Client: What is the target?

Consultant: A GFA family protein from Alphaproteobacteria, possibly just one domain of it. The site is a surface of strands, loops and a short helical stretch, mixing hydrophobic and charged side chains.

Client: Here is the target: MERTAICCCGSLRVKVRGEPLRVVVCHCFQCQRRTGSVFSDNANFQRAQMIAVEGETKTFTRATERGGRMTFHFCPRCGSSVYWDFSLDPLTVGIAVGAFADPGFAKPVRSLFGVSRHHWVPDVEGAEAYLADQHGPRE

And the starting design, an 89-residue minibinder: QIVLTADMTLDEFLEAYREQMREILVDKAGFTEEEFDDYWSDFETSERNPEGGNYKEYFDNVGEDDLNESFKDMADHADEPGYFSFLRQ

Modelled complex:
Amino acid sequence: MERTAICCCGSLRVKVRGEPLRVVVCHCFQCQRRTGSVFSDNANFQRAQMIAVEGETKTFTRATERGGRMTFHFCPRCGSSVYWDFSLDPLTVGIAVGAFADPGFAKPVRSLFGVSRHHWVPDVEGAEAYLADQHGPRE
Amino acid sequence: QIVLTADMTLDEFLEAYREQMREILVDKAGFTEEEFDDYWSDFETSERNPEGGNYKEYFDNVGEDDLNESFKDMADHADEPGYFSFLRQ
């Protein structure tokens, strides 16, 4: 089964095959700033599942709390950040769930950075909730 | 070709992983030994952190065949300029 994640203007397109490894919500302030939303909804895929990238991208790289880097690929025309790489996990790519524009997309199984979750946003039922990243304490 | 398996110790996993990534990055993608050593030092430190690493999650969520397919896929992209730039810093 193939799905395509698409930026707001349509020029950056990322095609994947199969189901995501997992879907993760992140409440950290960096994800809030990047998305302009109160959290990010992220689909992690194996790199081999990403079968095509079409359109021009630009990148933004930032450090993470555990010493690695994330490199976000965004559309230079509309600014949508569609997919990203992890320097300490090169076999995984992240893709913005919202770029699939599919309300039937798999629900999150993990919720990160609950310490900065907006008070009105409920927990994701059944998801493993963490105070910070997935290597730290559970809520 | 080195095959990652779920019954490997962390040391065995890291040794096999290193051999695969070196073949891809140095032998095929043109990383210098210094660029590879910088990447590997960070990766190994992260995986050996008792509160970190992806080692067990790979086998819990992906499976041996799919992990080994991902190395083949990365090798197939090794001649694309910039494909591995996210590892060079």

Where do they meet?

Consultant: Mainly around the target's Ser87 to Leu91 loop, with target Leu21, Arg22, Gln46, Arg47, Ala48 and Arg69 nearby. All the structures and binding changes here come from computation, not measurement.

Client: Each round's swaps go into the best binder so far, the template. Are E51A, G52N and F86E predicted to strengthen or weaken binding?

Consultant: Predicted to weaken it greatly, and no reliable pose emerges. Binder loop residues 51 and 52 originally touch target His135, while binder Phe86, in helix 5, rests against target Arg47, Asp85, Phe86 and Pro90. Glutamate beside Asp85 is a plausible problem, though the swaps can't be separated.

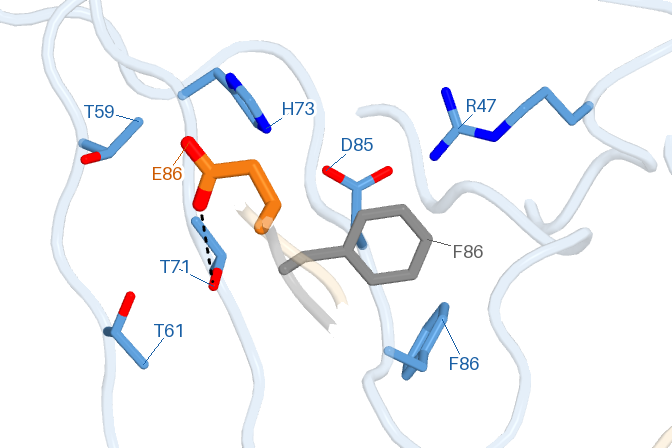
F86E near target Arg47, Asp85 and Phe86, with the old side chain gray, the new one orange and target residues blue. These views use one predicted model apiece and draw its polar contacts as dashes; the description keeps to bonds found in a majority of the models.

Client: E51M with E57D: good idea or bad idea?

Consultant: Bad idea; predicted binding drops. Binder Met51 leaves target His135 for Thr92 and Arg110. But in helix 3, binder Glu57 has salt bridges to target Arg22 and Arg110, and the shorter aspartate holds neither, perhaps for lack of reach. The starting design remains the template.

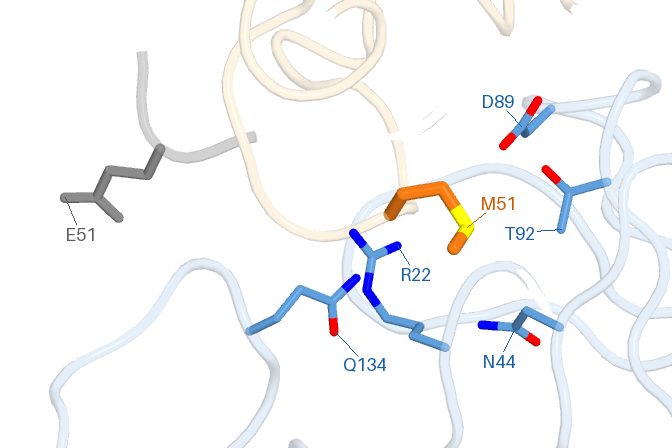
E51M near target Arg22, Asp89 and Thr92, with the old binder laid onto the new pose.

Client: What is the net effect of P50N and D73I?

Consultant: A predicted gain, so both enter the template. In helix 4, binder Ile73 lies against target Ala48 as aspartate did, but a nonpolar side chain probably suits that methyl group better. Binder Asn50, in helix 2, grazes target His135 where proline had no stable contact, and binder Glu51 loses its hydrogen bond there.

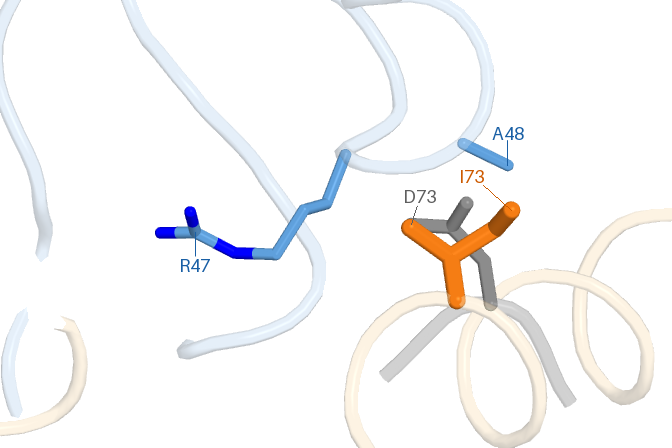
D73I beside target Arg47 and Ala48.

Client: Do N61D and V62F leave binding unchanged?

Consultant: No, predicted binding goes up, and both are kept. In helix 3, binder Asp61 turns a faint contact into a salt bridge with target Arg22. Binder Phe62 retains valine's contacts with target Leu21 and Gln46 and also reaches Leu91. Together they seem to outweigh binder Glu57 losing its bridge to target Arg110.

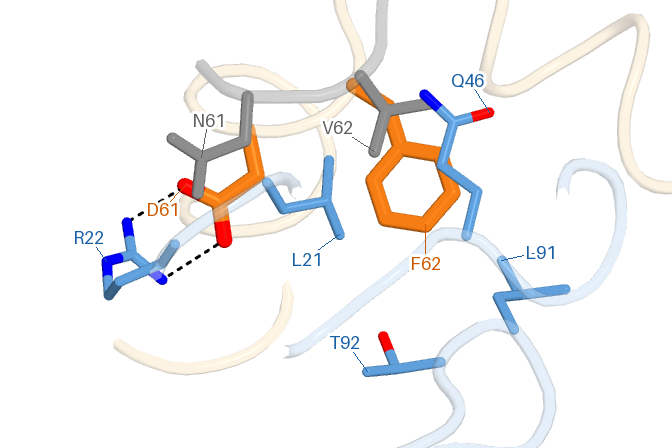
V62F and N61D with target Leu21, Arg22, Gln46 and Leu91.

Client: Do Y39F and F86L improve binding?

Consultant: No, predicted binding is far worse, and the pose shifts. Binder Phe39, in helix 2, settles on target Pro90, which tyrosine only brushed. But binder Leu86 keeps just target Asp85, and binder Leu87 slips off target Pro90. Leucine seems too small to cover the ring's patch.

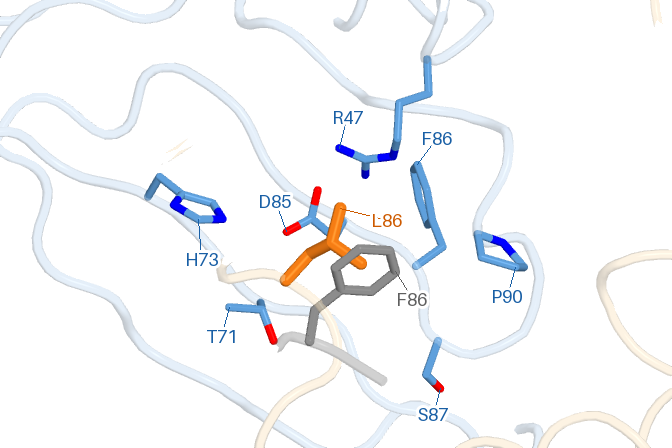
F86L among target Arg47, Asp85, Phe86 and Pro90.

Client: Should Y39L and M74A strengthen or weaken binding?

Consultant: They are predicted to weaken it sharply. Binder Met74, in helix 4, lies against target Arg47 and Leu91, whereas alanine hardly reaches Leu91, and binder Leu39 only skims target Arg69. Binder Tyr17 and Tyr58 also lose target Leu91, suggesting that the hydrophobic packing loosens.

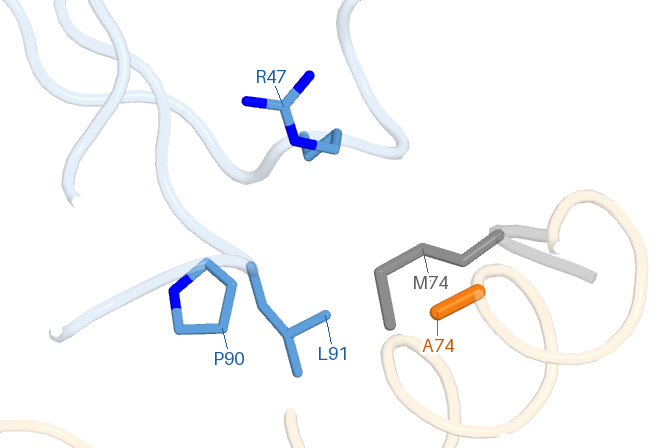
M74A near target Arg47, Pro90 and Leu91.

Client: Is L67Y with S70M a good idea?

Consultant: A bad one; predicted binding falls steeply. Both helix 4 positions go from brushing target Leu91 to pressing on it, and binder Met70 also meets target Gln46. Yet binder Phe62 and Phe71 lose target Leu91, so the added bulk may simply displace better partners.

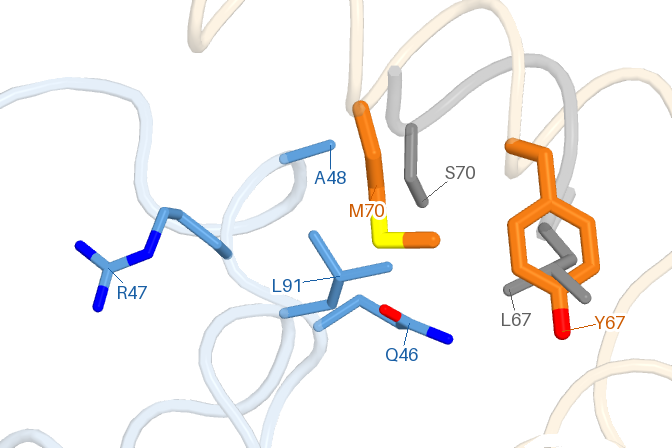
S70M and L67Y around target Gln46 and Leu91.

Client: What do I73E, F86M and L87Q do overall?

Consultant: They bring a large predicted loss, with no trustworthy pose to inspect. In the template, binder Ile73 covers target Ala48, and binder Phe86 and Leu87 share target Pro90. Charged, flexible and polar replacements presumably suit those surfaces poorly.

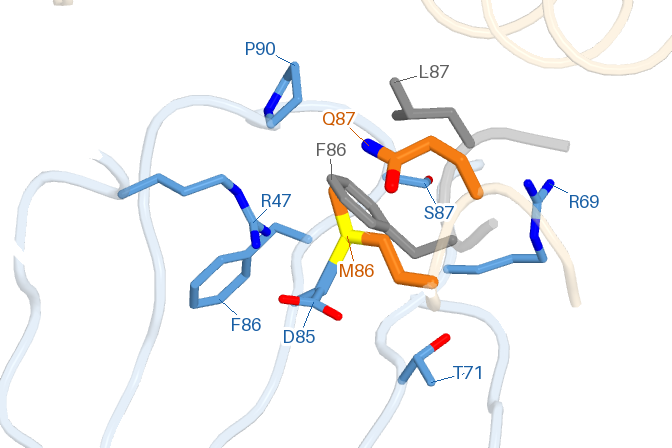
F86M and L87Q near target Arg47, Ser87 and Pro90.

Client: Does binding stay the same with S46A, F62M and Y83M?

Consultant: No, it is predicted to go down. Binder Ala46, in helix 2, keeps serine's contact with target Leu88. Binder Met62 holds target Leu21 and Gln46 but loses Leu91, and in helix 5, binder Met83 gives up tyrosine's contact with target Arg47. Flat rings may cover these surfaces better.

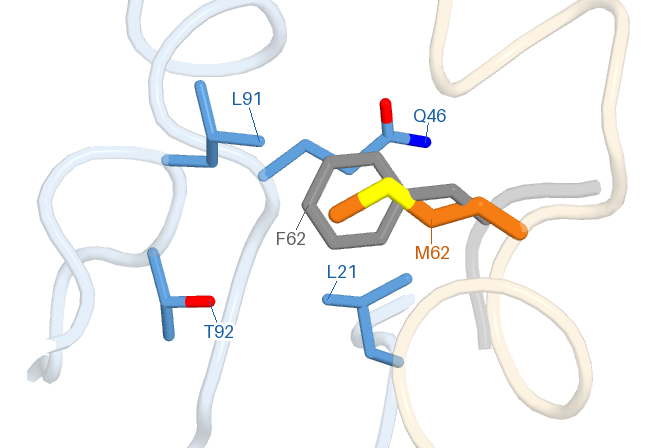
F62M with target Leu21, Gln46 and Leu91.

Client: Is binding better with Y58W, F62V and R88S?

Consultant: No, it is predicted to be much worse. In helix 3, binder Trp58 preserves tyrosine's hydrogen bond to target Asp89 and adds contact with Pro90. However, binder Val62 loses target Leu21 and Leu91, and Ser88, in the binder's tail, loses a faint touch on target Arg69. Tryptophan itself needn't be the cause.

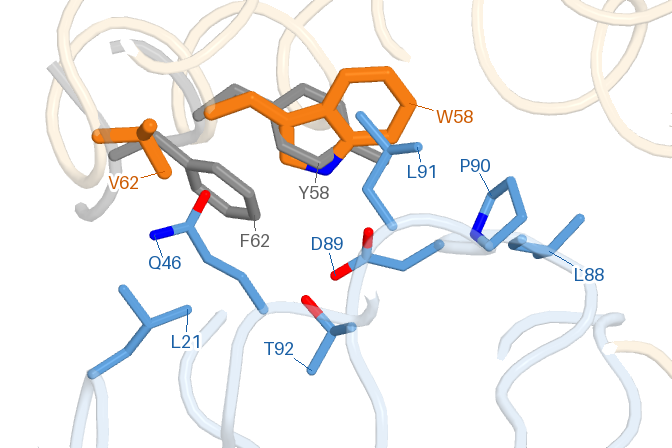
Y58W and F62V with target Leu21, Gln46, Asp89 and Leu91.

Client: Which way do D42E, M74L and H77R move binding?

Consultant: They are predicted to strengthen it, and all join the template. In helix 2, binder Asp42 hardly reaches the target, but the longer glutamate forms a salt bridge with target Arg69, bonds to the Gly68 backbone and leans on Leu88. Binder Leu74 keeps target Arg47 and trades Leu91 for Ala48. In helix 4, binder Arg77 hydrogen-bonds to the target's Met50 backbone, where histidine had no lasting contact.

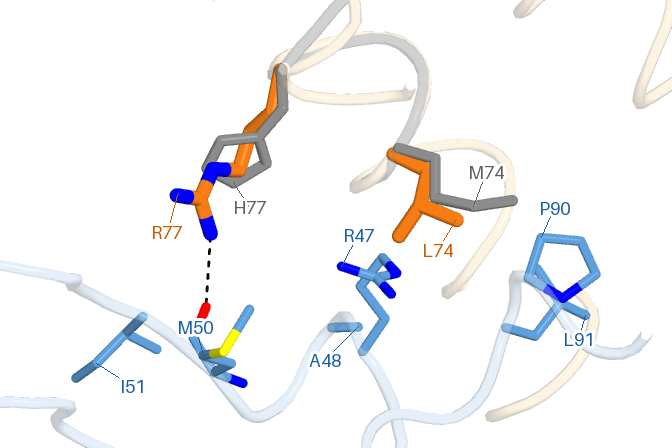
M74L and H77R with target Arg47, Ala48 and Met50.

Client: I73K and L74W: good or bad for binding?

Consultant: Bad; predicted binding drops a long way. Binder Lys73 scarcely touches target Ala48, and binder Trp74 leaves target Arg47 and Ala48 for Pro90 and Leu91. Binder Met21 loses target Pro90, possibly crowded out by the large ring.

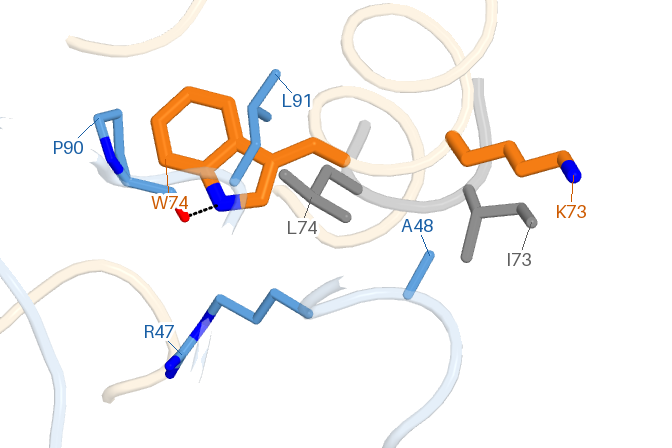
L74W and I73K near target Arg47, Ala48, Pro90 and Leu91.

Client: What is the net result of F71Y and F84M?

Consultant: A heavy predicted loss. Binder Tyr71, in helix 4, still meets target Leu91, and binder Met84, in helix 5, loses only a slight touch on target Arg47. Elsewhere, binder Met21 loses target Pro90 and binder Glu42 its bond to target Gly68. Burying a hydroxyl may be costly, but the contacts don't settle it.

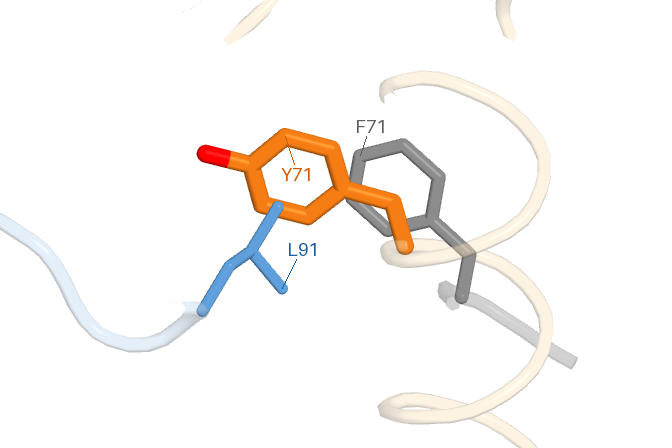
F71Y beside target Leu91.

Client: Is binding unaffected by D61Y, R88W and Q89E?

Consultant: No, predicted binding falls markedly. Binder Tyr61 lies against target Leu21 and Arg22 but cannot replace aspartate's salt bridge, a likely cost. In the binder's tail, Trp88 loses its light contact with target Arg69, and Glu89 only grazes that area.

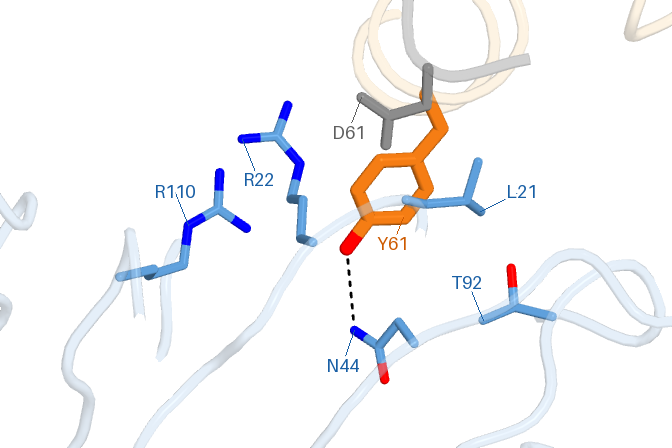
D61Y with target Leu21 and Arg22.

Client: Do F71W and R77K help?

Consultant: No, they make predicted binding worse. Binder Trp71 stays on target Leu91 without gaining partners, while binder Lys77 loses the hydrogen bond to the target's Met50 backbone. Arginine's longer, broader group may be needed to make it.

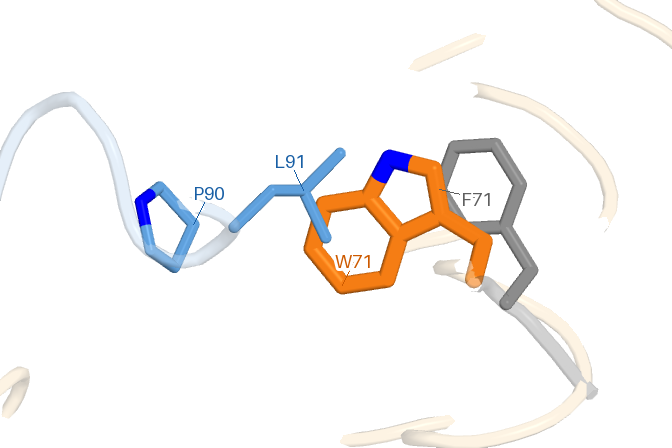
F71W near target Pro90 and Leu91.

Client: Stronger or weaker with Y17F and Y39W?

Consultant: Predicted to be stronger, so both go into the template. In helix 1, binder Phe17 keeps target Leu91 and adds Pro90. Binder Trp39 replaces tyrosine's glancing contacts by covering target Pro90 and hydrogen-bonding to the Ser87 backbone; an indole offers both a broad face and a donor. Binder Asn50 also gains a bond to target Arg66.

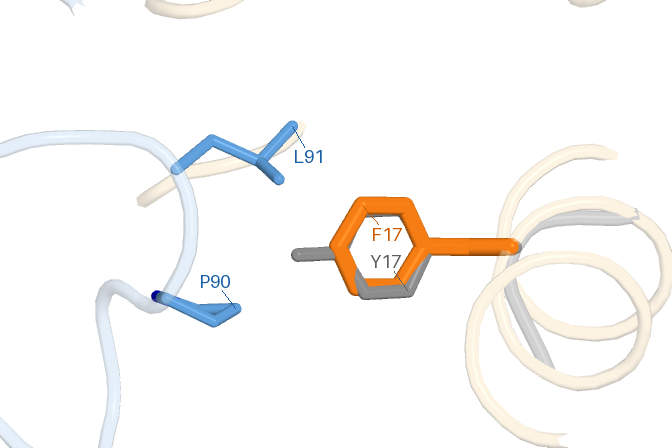
Y17F beside target Pro90 and Leu91.

Client: Good idea or bad to make Y58F and F86L?

Consultant: Bad; predicted binding drops severely. Without the hydroxyl, binder Phe58 loses the hydrogen bonds to target Asp89 and the Leu91 backbone, and it no longer rests on Leu91. Binder Leu86 again abandons most of the ring's patch, keeping only target Ser87. Either could account for the loss.

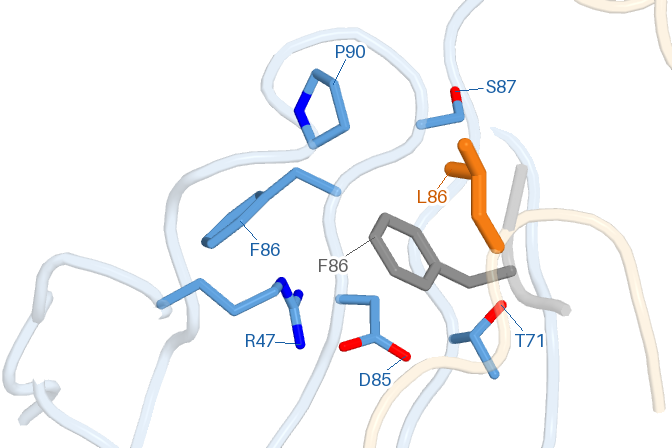
F86L among target Arg47, Asp85, Ser87 and Pro90.

Client: And the net effect of N50E with Y58D?

Consultant: A large predicted loss. Binder Glu50 drops asparagine's bond to target Arg66. Binder Asp58 gives up tyrosine's packing and hydrogen bonds and puts a negative charge close to target Asp89, which probably repels it.

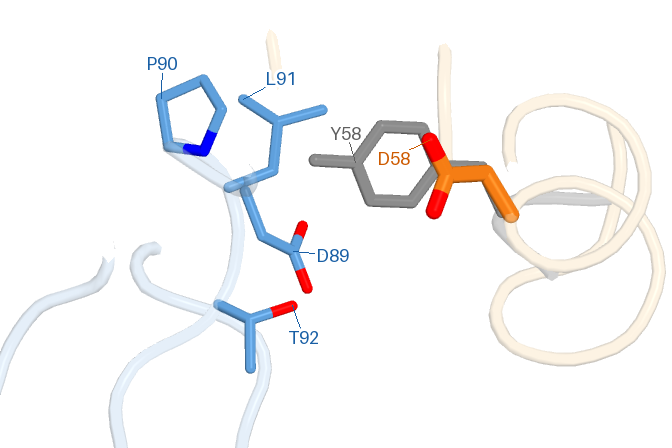
Y58D near target Asp89, Pro90 and Leu91.

Client: Which design comes out best?

Consultant: The template carrying Y17F, Y39W, D42E, P50N, N61D, V62F, D73I, M74L and H77R. It is predicted to bind far better than the start, with a confidently modelled interface.

Its sequence is: QIVLTADMTLDEFLEAFREQMREILVDKAGFTEEEFDDWWSEFETSERNNEGGNYKEYFDDFGEDDLNESFKILADRADEPGYFSFLRQ

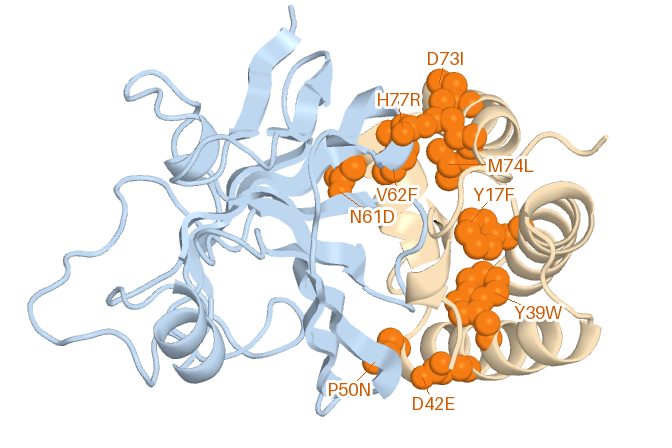
The whole final complex, with the target pale blue, the binder pale orange and side chains that differ from the start as orange spheres.

Client: So what does this target want from a binder?

Consultant: Since the swaps come in groups, individual preferences are inferences. The predictions favor a fitted hydrophobic cover over target Leu88, Pro90 and Leu91, made by binder Phe17, Met21, Trp39, Phe43, Phe62, Phe71 and Leu87. Binder Tyr58 supplies both a ring and a donor for target Asp89, and binder Phe86 spans the patch from target Arg47 to Pro90. Every variant replacing either fares much worse. Around target Arg47 and Ala48, the favored binder residues are the medium-sized, nonpolar Ile73 and Leu74, plus aromatic Tyr83.

At the rim, the predictions favor polar groups that reach a partner: binder Glu42 for target Arg69, binder Asp61 for target Arg22, binder Asn50 for target Arg66 and binder Arg77 for the target's Met50 backbone. They disfavor negative charge beside target Asp85 or Asp89, charge at binder position 73, smaller side chains at binder 62 or 86, alanine at 74, and extra bulk at 67, 70, 71 or 74 around target Leu91.